# Side chains at the interface of a minibinder and a DUF3168 protein

The target was a DUF3168 domain-containing protein from Flavobacteriaceae.

Target sequence: MKKTGGQIEYEIYNLWKDLINEEINGTFYLRGTRPINSDKEDAIISFMTGLDDQMQTGALNINIYVPDIDIGNSNSVKNIARCNELEAFMLQLTENWTVKSEYKFTLGQTINTFEEDDIHQHFVNVKLKYKRLTI

Starting binder sequence: DPALEAAYGRIARQTRVFFRRTMKQARGRAARARRRGGMSAADEREAERNKAEVQRLMGIYADLHQRRQRQ

Folding the sequences together gives this model.
Amino acid sequence: MKKTGGQIEYEIYNLWKDLINEEINGTFYLRGTRPINSDKEDAIISFMTGLDDQMQTGALNINIYVPDIDIGNSNSVKNIARCNELEAFMLQLTENWTVKSEYKFTLGQTINTFEEDDIHQHFVNVKLKYKRLTI
Amino acid sequence: DPALEAAYGRIARQTRVFFRRTMKQARGRAARARRRGGMSAADEREAERNKAEVQRLMGIYADLHQRRQRQ
Repeated sequence: MKKTGGQIEYEIYNLWKDLINEEINGTFYLRGTRPINSDKEDAIISFMTGLDDQMQTGALNINIYVPDIDIGNSNSVKNIARCNELEAFMLQLTENWTVKSEYKFTLGQTINTFEEDDIHQHFVNVKLKYKRLTI
Repeated sequence: DPALEAAYGRIARQTRVFFRRTMKQARGRAARARRRGGMSAADEREAERNKAEVQRLMGIYADLHQRRQRQ
């Protein structure tokens, strides 16, 4: 039975939420549900695109936000060590998800970290390709 | 079911602890490989054991997930 982008997003969120919630000091959220002004390490999953061929395939983003380190006088810098830890965590989770499940995953690109200037944070960006096994 | 949620929490914490340990060990292996000019058989066995254990933990987690969905 085919599923919509929102259903796929929710199912992958539910699949990994306890693993991700255990790693971060904030919370794993569905798109659009992260509290404004959160100063915690929050993760956000977003369905990006899908193809409904013989199998359902597509891409999601998981972005994990990391507050910058305050160095005084309204200046802040990337928490490089923490960003690297979260990159490695997501790499291990993705690469070792070889279990029997409805979803198989690959990385759409090398996991990397980007600046979010407006909120003095960086985010680890995971482009996750999914393949949904329907039978 | 509180017992199932507790099992989830337990396996997620075990996985986090093990992921952090495997990162530390991988850094050590990389440093040794650089000095030696290659990875030793012992380091290769360590890497393979860590991969197998992570996959075992993921299997337990996936089983708990299936059980949660049936309830």

All structures and outcomes described here were computed, and none came from a measurement of binding.

## Helix 1 and the target's acidic residues

Step 1 was Arg20Asn+Met23Ala, and by the model's reckoning this variant bound about as well as the starting design, which remained the baseline. Binder Arg20 had formed salt bridges with target Glu23 and Glu85, and binder Met23 had rested against target Ala88. Both shorter side chains hardly reached the target. Relief of the repulsion between Arg20 and target Arg82 may have offset the losses.

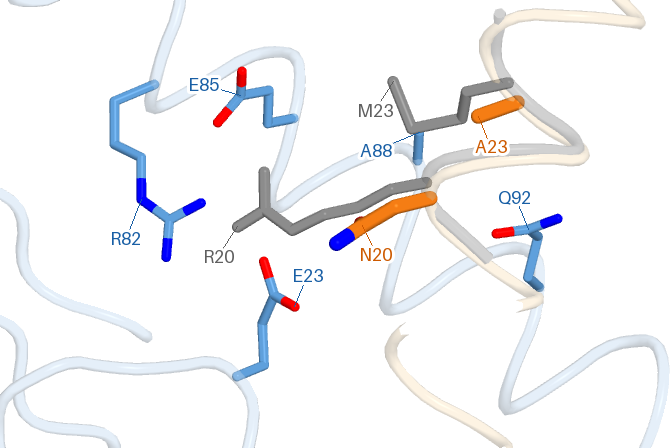
Arg20Asn+Met23Ala near target Glu23, Arg82, Glu85, Ala88 and Gln92, with old side chains gray, new ones orange and target residues blue. These views use one predicted model apiece and draw its polar contacts as dashes; the discussion ignores those that don't recur across predictions.

In step 2, adding Met23Arg to the binder was predicted to make binding much tighter. Arginine kept the contact with target Ala88, lay against Phe89 and Gln92, hydrogen-bonded to Gln92 and formed a salt bridge with Glu85. Its long stem and charged tip probably suited a patch where nonpolar surface adjoined an acid. This variant became the baseline.

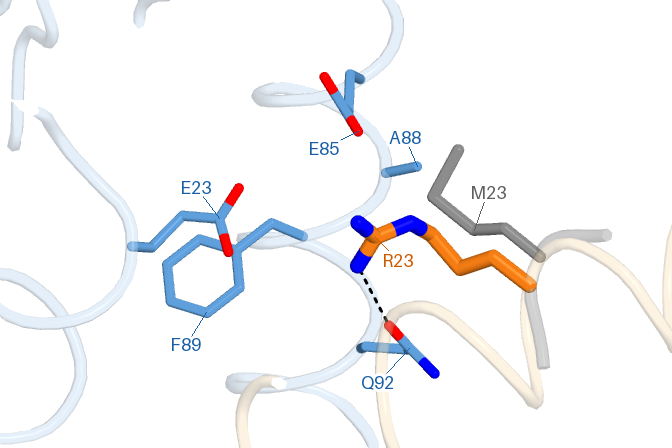
Met23Arg with target Glu23, Glu85, Ala88, Phe89 and Gln92.

With Ala12His in step 3, the modelled binder bound far less readily. Alanine had sat against target Asp18 and Glu22. Histidine touched both, reached target Leu19 and hydrogen-bonded to the Asp18 backbone, while contacts shifted elsewhere along helix 1. Despite the added contacts, the ring may have been too bulky for this site, and alanine stayed.

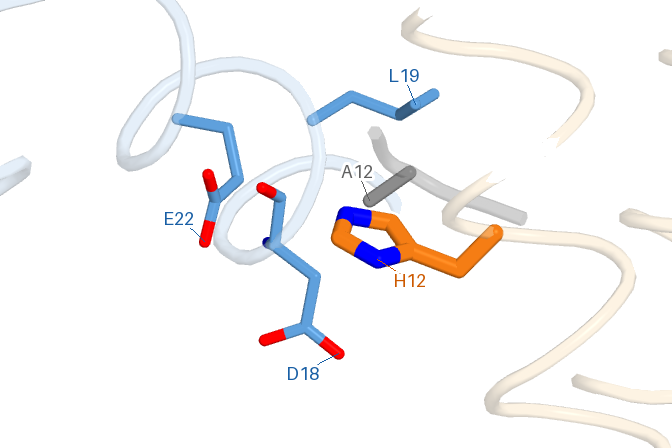
Ala12His with target Asp18, Leu19 and Glu22.

## The C-terminal end of helix 2

Step 4 placed His65Thr on the binder, and predicted affinity fell sharply relative to the baseline. Histidine had lain against target Asn14 and Leu15, whereas threonine reached only Leu15. Binder Ala12 and Arg13 also lost contacts. Threonine was probably too short to span this site, and it was not kept.

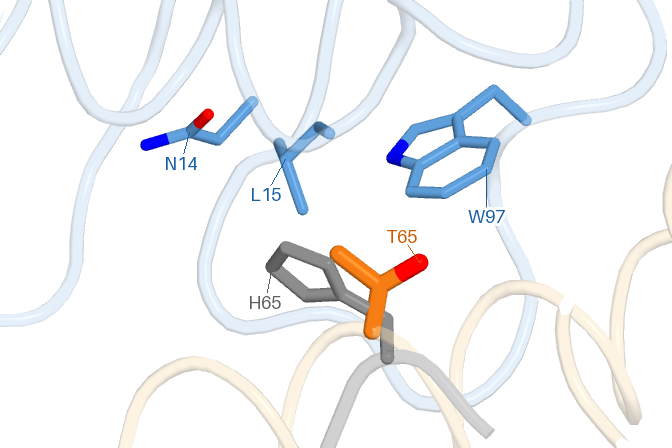
His65Thr with target Asn14, Leu15 and Trp97.

Step 5 considered Arg68Gln, which worsened predicted binding. Arginine had formed a salt bridge with target Asp18, though close to the like charge of target Lys17. Neutral glutamine found no lasting partner. The attraction apparently outweighed the repulsion, and the baseline retained Arg68.

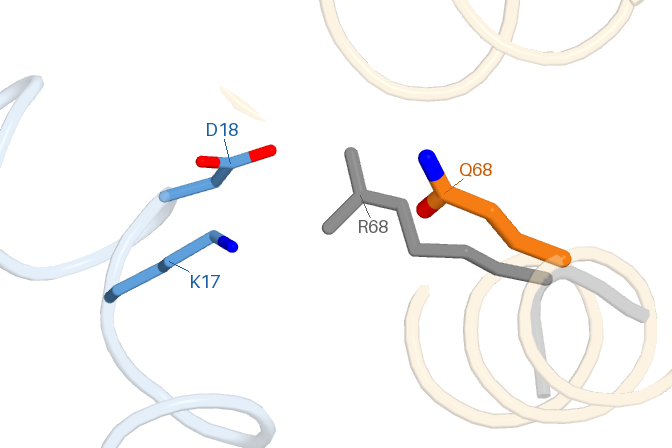
Arg68Gln with target Lys17 and Asp18.

## The nonpolar centre and its borders

In step 6, the Thr15Phe+Lys24Arg variant was, by the model's estimate, a weaker binder than the baseline. Phenylalanine kept threonine's contact with target Leu19 and added Phe89, while binder position 24 made no stable contact in either form. Nearby, binder Phe19 lost its contact with target Leu93 and its backbone hydrogen bond to Gln92. The new ring may have crowded its neighbour, but neither replacement was tested alone. Both were dropped.

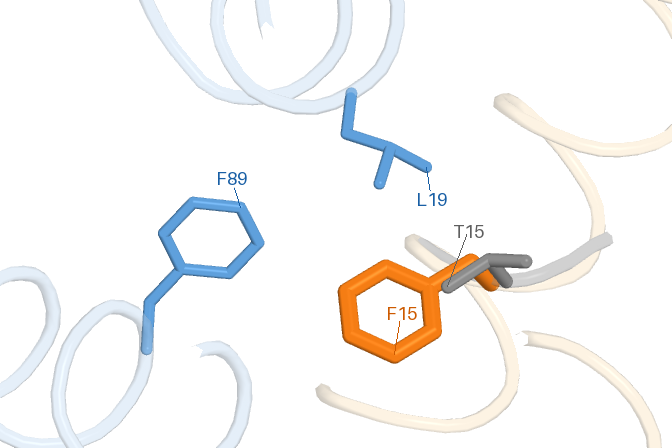
Thr15Phe with target Leu19 and Phe89.

Adding Arg16Thr in step 7 was expected to make little difference to binding. Threonine still leaned on target Glu22, without arginine's hydrogen bond to that residue's backbone. The salt bridge from binder Arg23 to target Glu85 also disappeared, suggesting that neither interaction was essential. The baseline was unchanged.

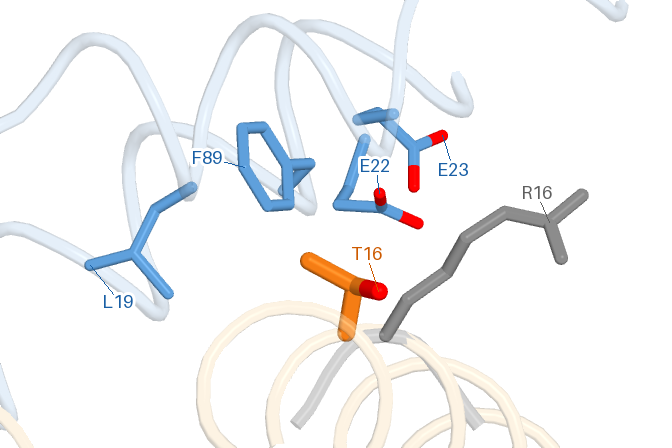
Arg16Thr with target Leu19, Glu22, Glu23 and Phe89.

Carrying Phe19Ile in step 8, the binder was predicted to bind less readily. Phenylalanine had covered target Phe89, Gln92 and Leu93. Isoleucine missed Leu93, and the hydrogen bonds from binder positions 19 and 23 to target Gln92 were lost. A shorter side chain that branches near the backbone probably filled this site less well, and the replacement was set aside.

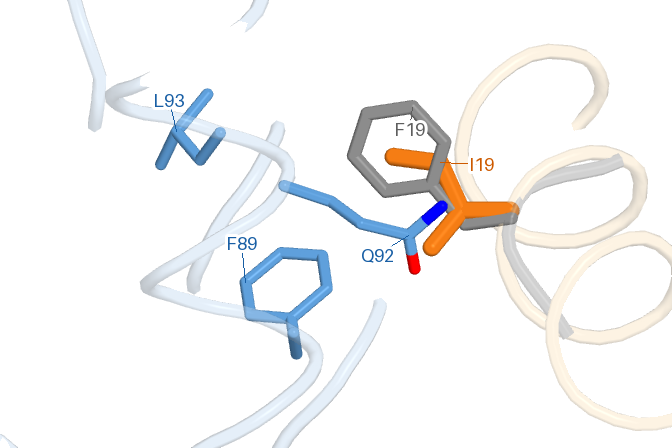
Phe19Ile with target Phe89, Gln92 and Leu93.

Step 9 introduced Phe19Met+Met58Leu, and computed affinity rose relative to the baseline. Binder Met19 reached target Phe89, Gln92 and Leu93, as phenylalanine had, though without the backbone hydrogen bond in this model. At binder position 58, leucine kept target Trp97 and exchanged target Leu19 for Leu93 and Asn96. The pair may have fitted more snugly around Leu93, but neither could be credited separately. Both entered the baseline.

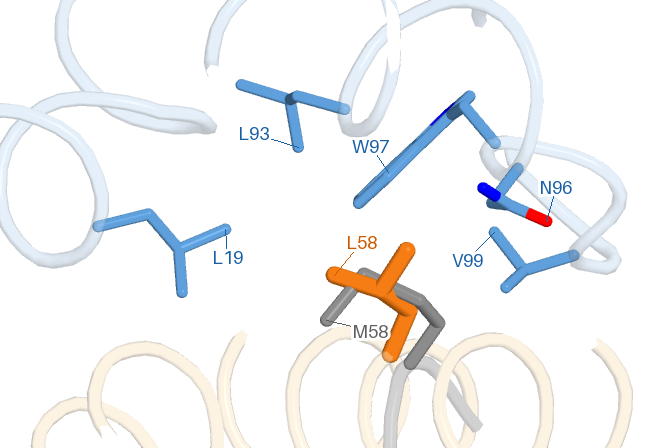
Met58Leu with target Leu19, Leu93, Asn96, Trp97 and Val99.

Step 10 considered Ala12Val, which improved predicted binding. Alanine in this baseline touched only target Asp18, while valine also reached Glu22. On helix 2, binder His65 and Gln69 gained hydrogen bonds to target Asn14. Read alongside the histidine result, this suggested room for a little more nonpolar bulk at position 12, but not for a large polar ring. Valine was carried forward.

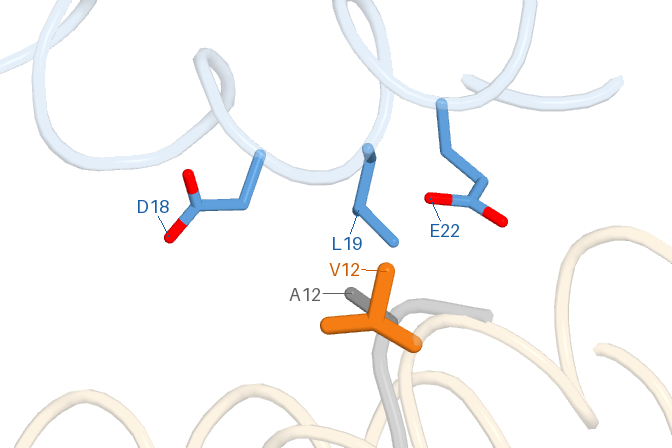
Ala12Val with target Asp18, Leu19 and Glu22.

In step 11, the His65Arg variant was, by the model's reckoning, about as good a binder as the baseline. Arginine reproduced histidine's hydrogen bond to the backbone of target Asn14 and its contact with Leu15. Unlike threonine, it apparently had the reach to do both jobs. His65 was retained.

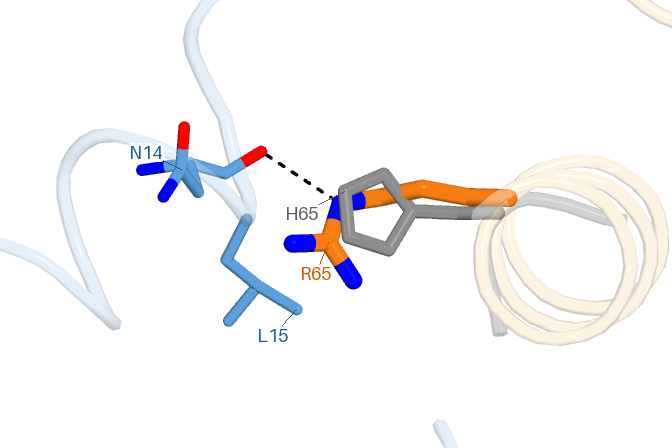
His65Arg with target Asn14 and Leu15.

Adding Arg16Asn+Thr22Leu in step 12 was predicted to leave binding much the same. Binder Asn16 stayed against target Glu22 and gained a hydrogen bond to target Glu23. Binder Leu22, lacking threonine's hydroxyl, lost the hydrogen bond to target Gln92 and only grazed that residue. The effects may have cancelled, or both may have been small. Neither replacement was kept.

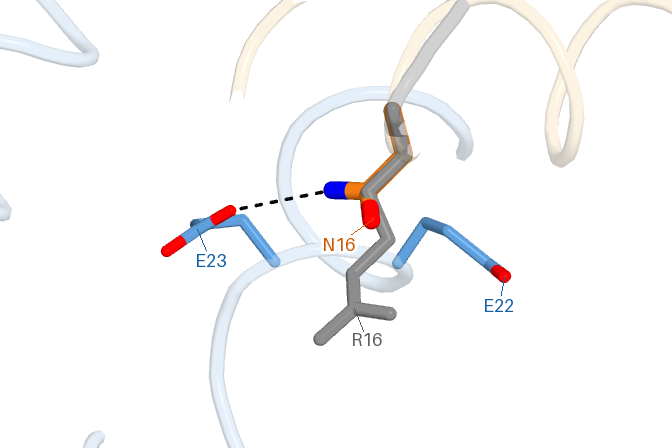
Arg16Asn with target Glu22 and Glu23.

With Leu58Ile in step 13, the modelled binder bound about as before. Isoleucine kept leucine's contacts with target Asn96 and Trp97 but lost Leu93. The site seemed to accept either shape, perhaps because both covered the tryptophan. Leucine stayed in the baseline.

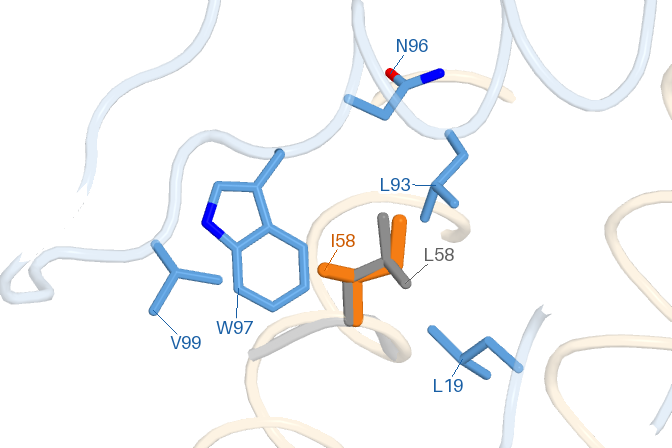
Leu58Ile with target Leu19, Leu93, Asn96, Trp97 and Val99.

## Charged side chains on helix 1

Step 14 placed Arg23Lys on the binder, and predicted affinity decreased. Arginine had formed salt bridges with target Glu23 and Glu85, covered Ala88, Phe89 and Gln92, and hydrogen-bonded to Gln92. Lysine merely rested against Glu85, and binder Arg27 lost its own salt bridge to that residue. Positive charge alone seemed insufficient without arginine's broad, hydrogen-bonding guanidinium group. Arg23 was retained.

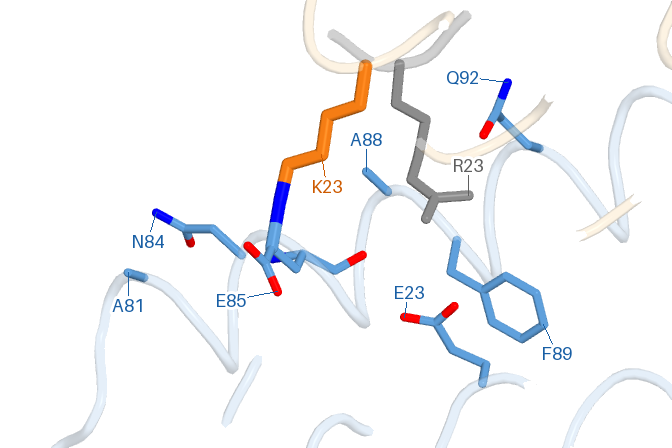
Arg23Lys with target Glu23, Glu85, Ala88, Phe89 and Gln92.

In step 15, the model rated Arg20His about level with the baseline, which stayed as it was. Histidine gave up arginine's salt bridge with target Glu23 and only brushed Glu85. Binder Arg16 formed a bridge to Glu23 instead, so neighbouring arginines may have been able to cover for one another.

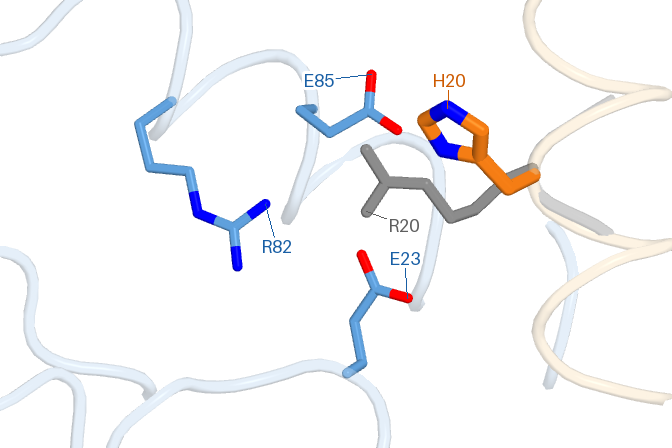
Arg20His with target Glu23, Arg82 and Glu85.

Adding Val12Arg+Met19Phe in step 16 was expected to weaken binding. Binder Arg12 still touched target Asp18 and replaced valine's packing against Glu22 with a salt bridge, while binder Phe19 made the same contacts as methionine. Elsewhere, binder Arg27 lost its bridge to target Glu85, and binder His65 its hydrogen bond to target Asn14. Excess bulk at position 12 would fit the earlier results, but the phenylalanine could also have contributed. Both replacements were dropped.

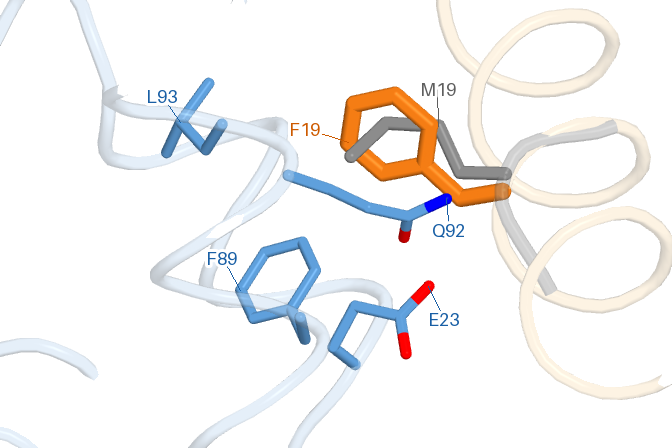
Met19Phe with target Glu23, Phe89, Gln92 and Leu93.

## Polar groups along helix 2

Given Lys51Ser in step 17, the binder was predicted to bind much as before. Lysine had only skimmed target Asn96, whereas serine hydrogen-bonded to it, and binder Gln55 gained a hydrogen bond to target Thr98. Such bonds compete with water, which may explain why they brought no clear benefit. The baseline kept lysine.

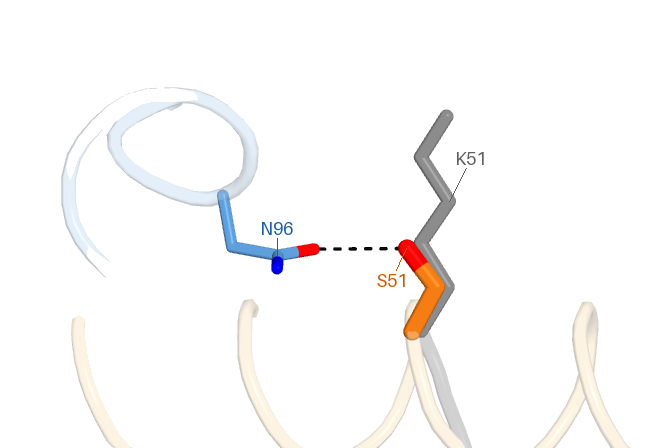
Lys51Ser with target Asn96.

Step 18 introduced Tyr61Phe, and computed affinity roughly matched the baseline. Removing the hydroxyl removed a hydrogen bond to the backbone of target Leu15, but the ring still lay against target Leu19 and Trp97. The ring therefore seemed more important than the hydroxyl. Tyrosine was retained.

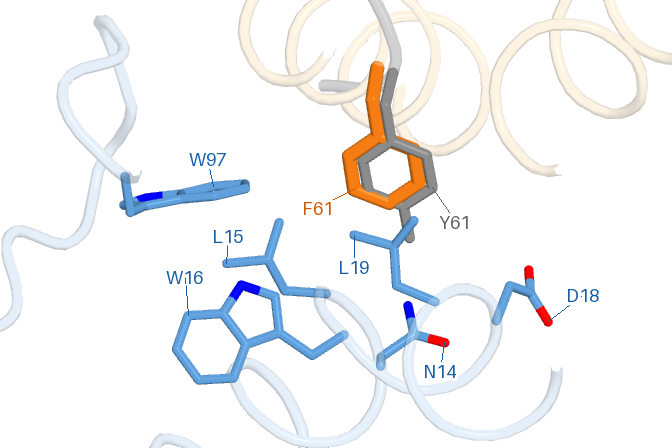
Tyr61Phe with target Asn14, Leu15, Leu19 and Trp97.

## The interface as a whole

The best design overall was the baseline set in step 10, carrying Ala12Val+Phe19Met+Met23Arg+Met58Leu. It was predicted to bind far better than the starting design, and its interface was modelled with confidence.

Final binder sequence: DPALEAAYGRIVRQTRVFMRRTRKQARGRAARARRRGGMSAADEREAERNKAEVQRLLGIYADLHQRRQRQ

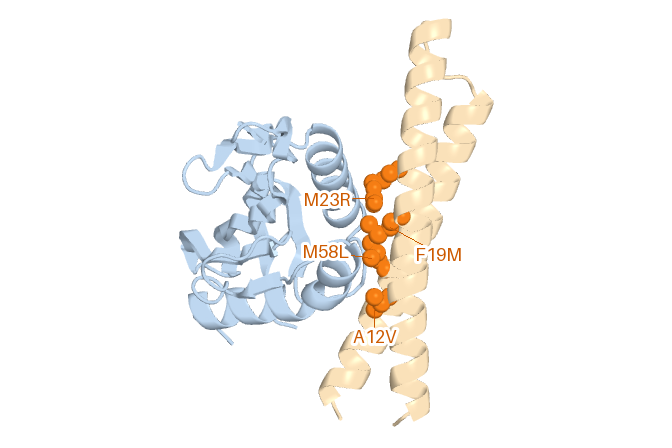
The whole final complex, with the target pale blue, the binder pale orange and the side chains that differ from the start shown as orange spheres.

On binder helix 1, the predictions most clearly favored arginine at position 23, where it combined salt bridges and a hydrogen bond with packing against target Ala88, Phe89 and Gln92. They favored a compact nonpolar residue at position 12, with valine the best of those tried. At position 19 they favored a nonpolar side chain long enough to reach target Leu93, and methionine paired with binder Leu58 did best.

On binder helix 2, the predictions supported leucine or isoleucine at position 58 and either tyrosine or phenylalanine at 61, both positions lying against target Trp97. They favored histidine or arginine at 65, reaching target Asn14 and Leu15, and arginine at 68 opposite target Asp18. Binder positions 16, 20, 22 and 51 tolerated the replacements tried.

The predictions argued against histidine at binder position 12, isoleucine at 19, lysine at 23, threonine at 65 and glutamine at 68. Arginine at 12 and phenylalanine at 15 were also suspect, although each was tested only as part of a pair.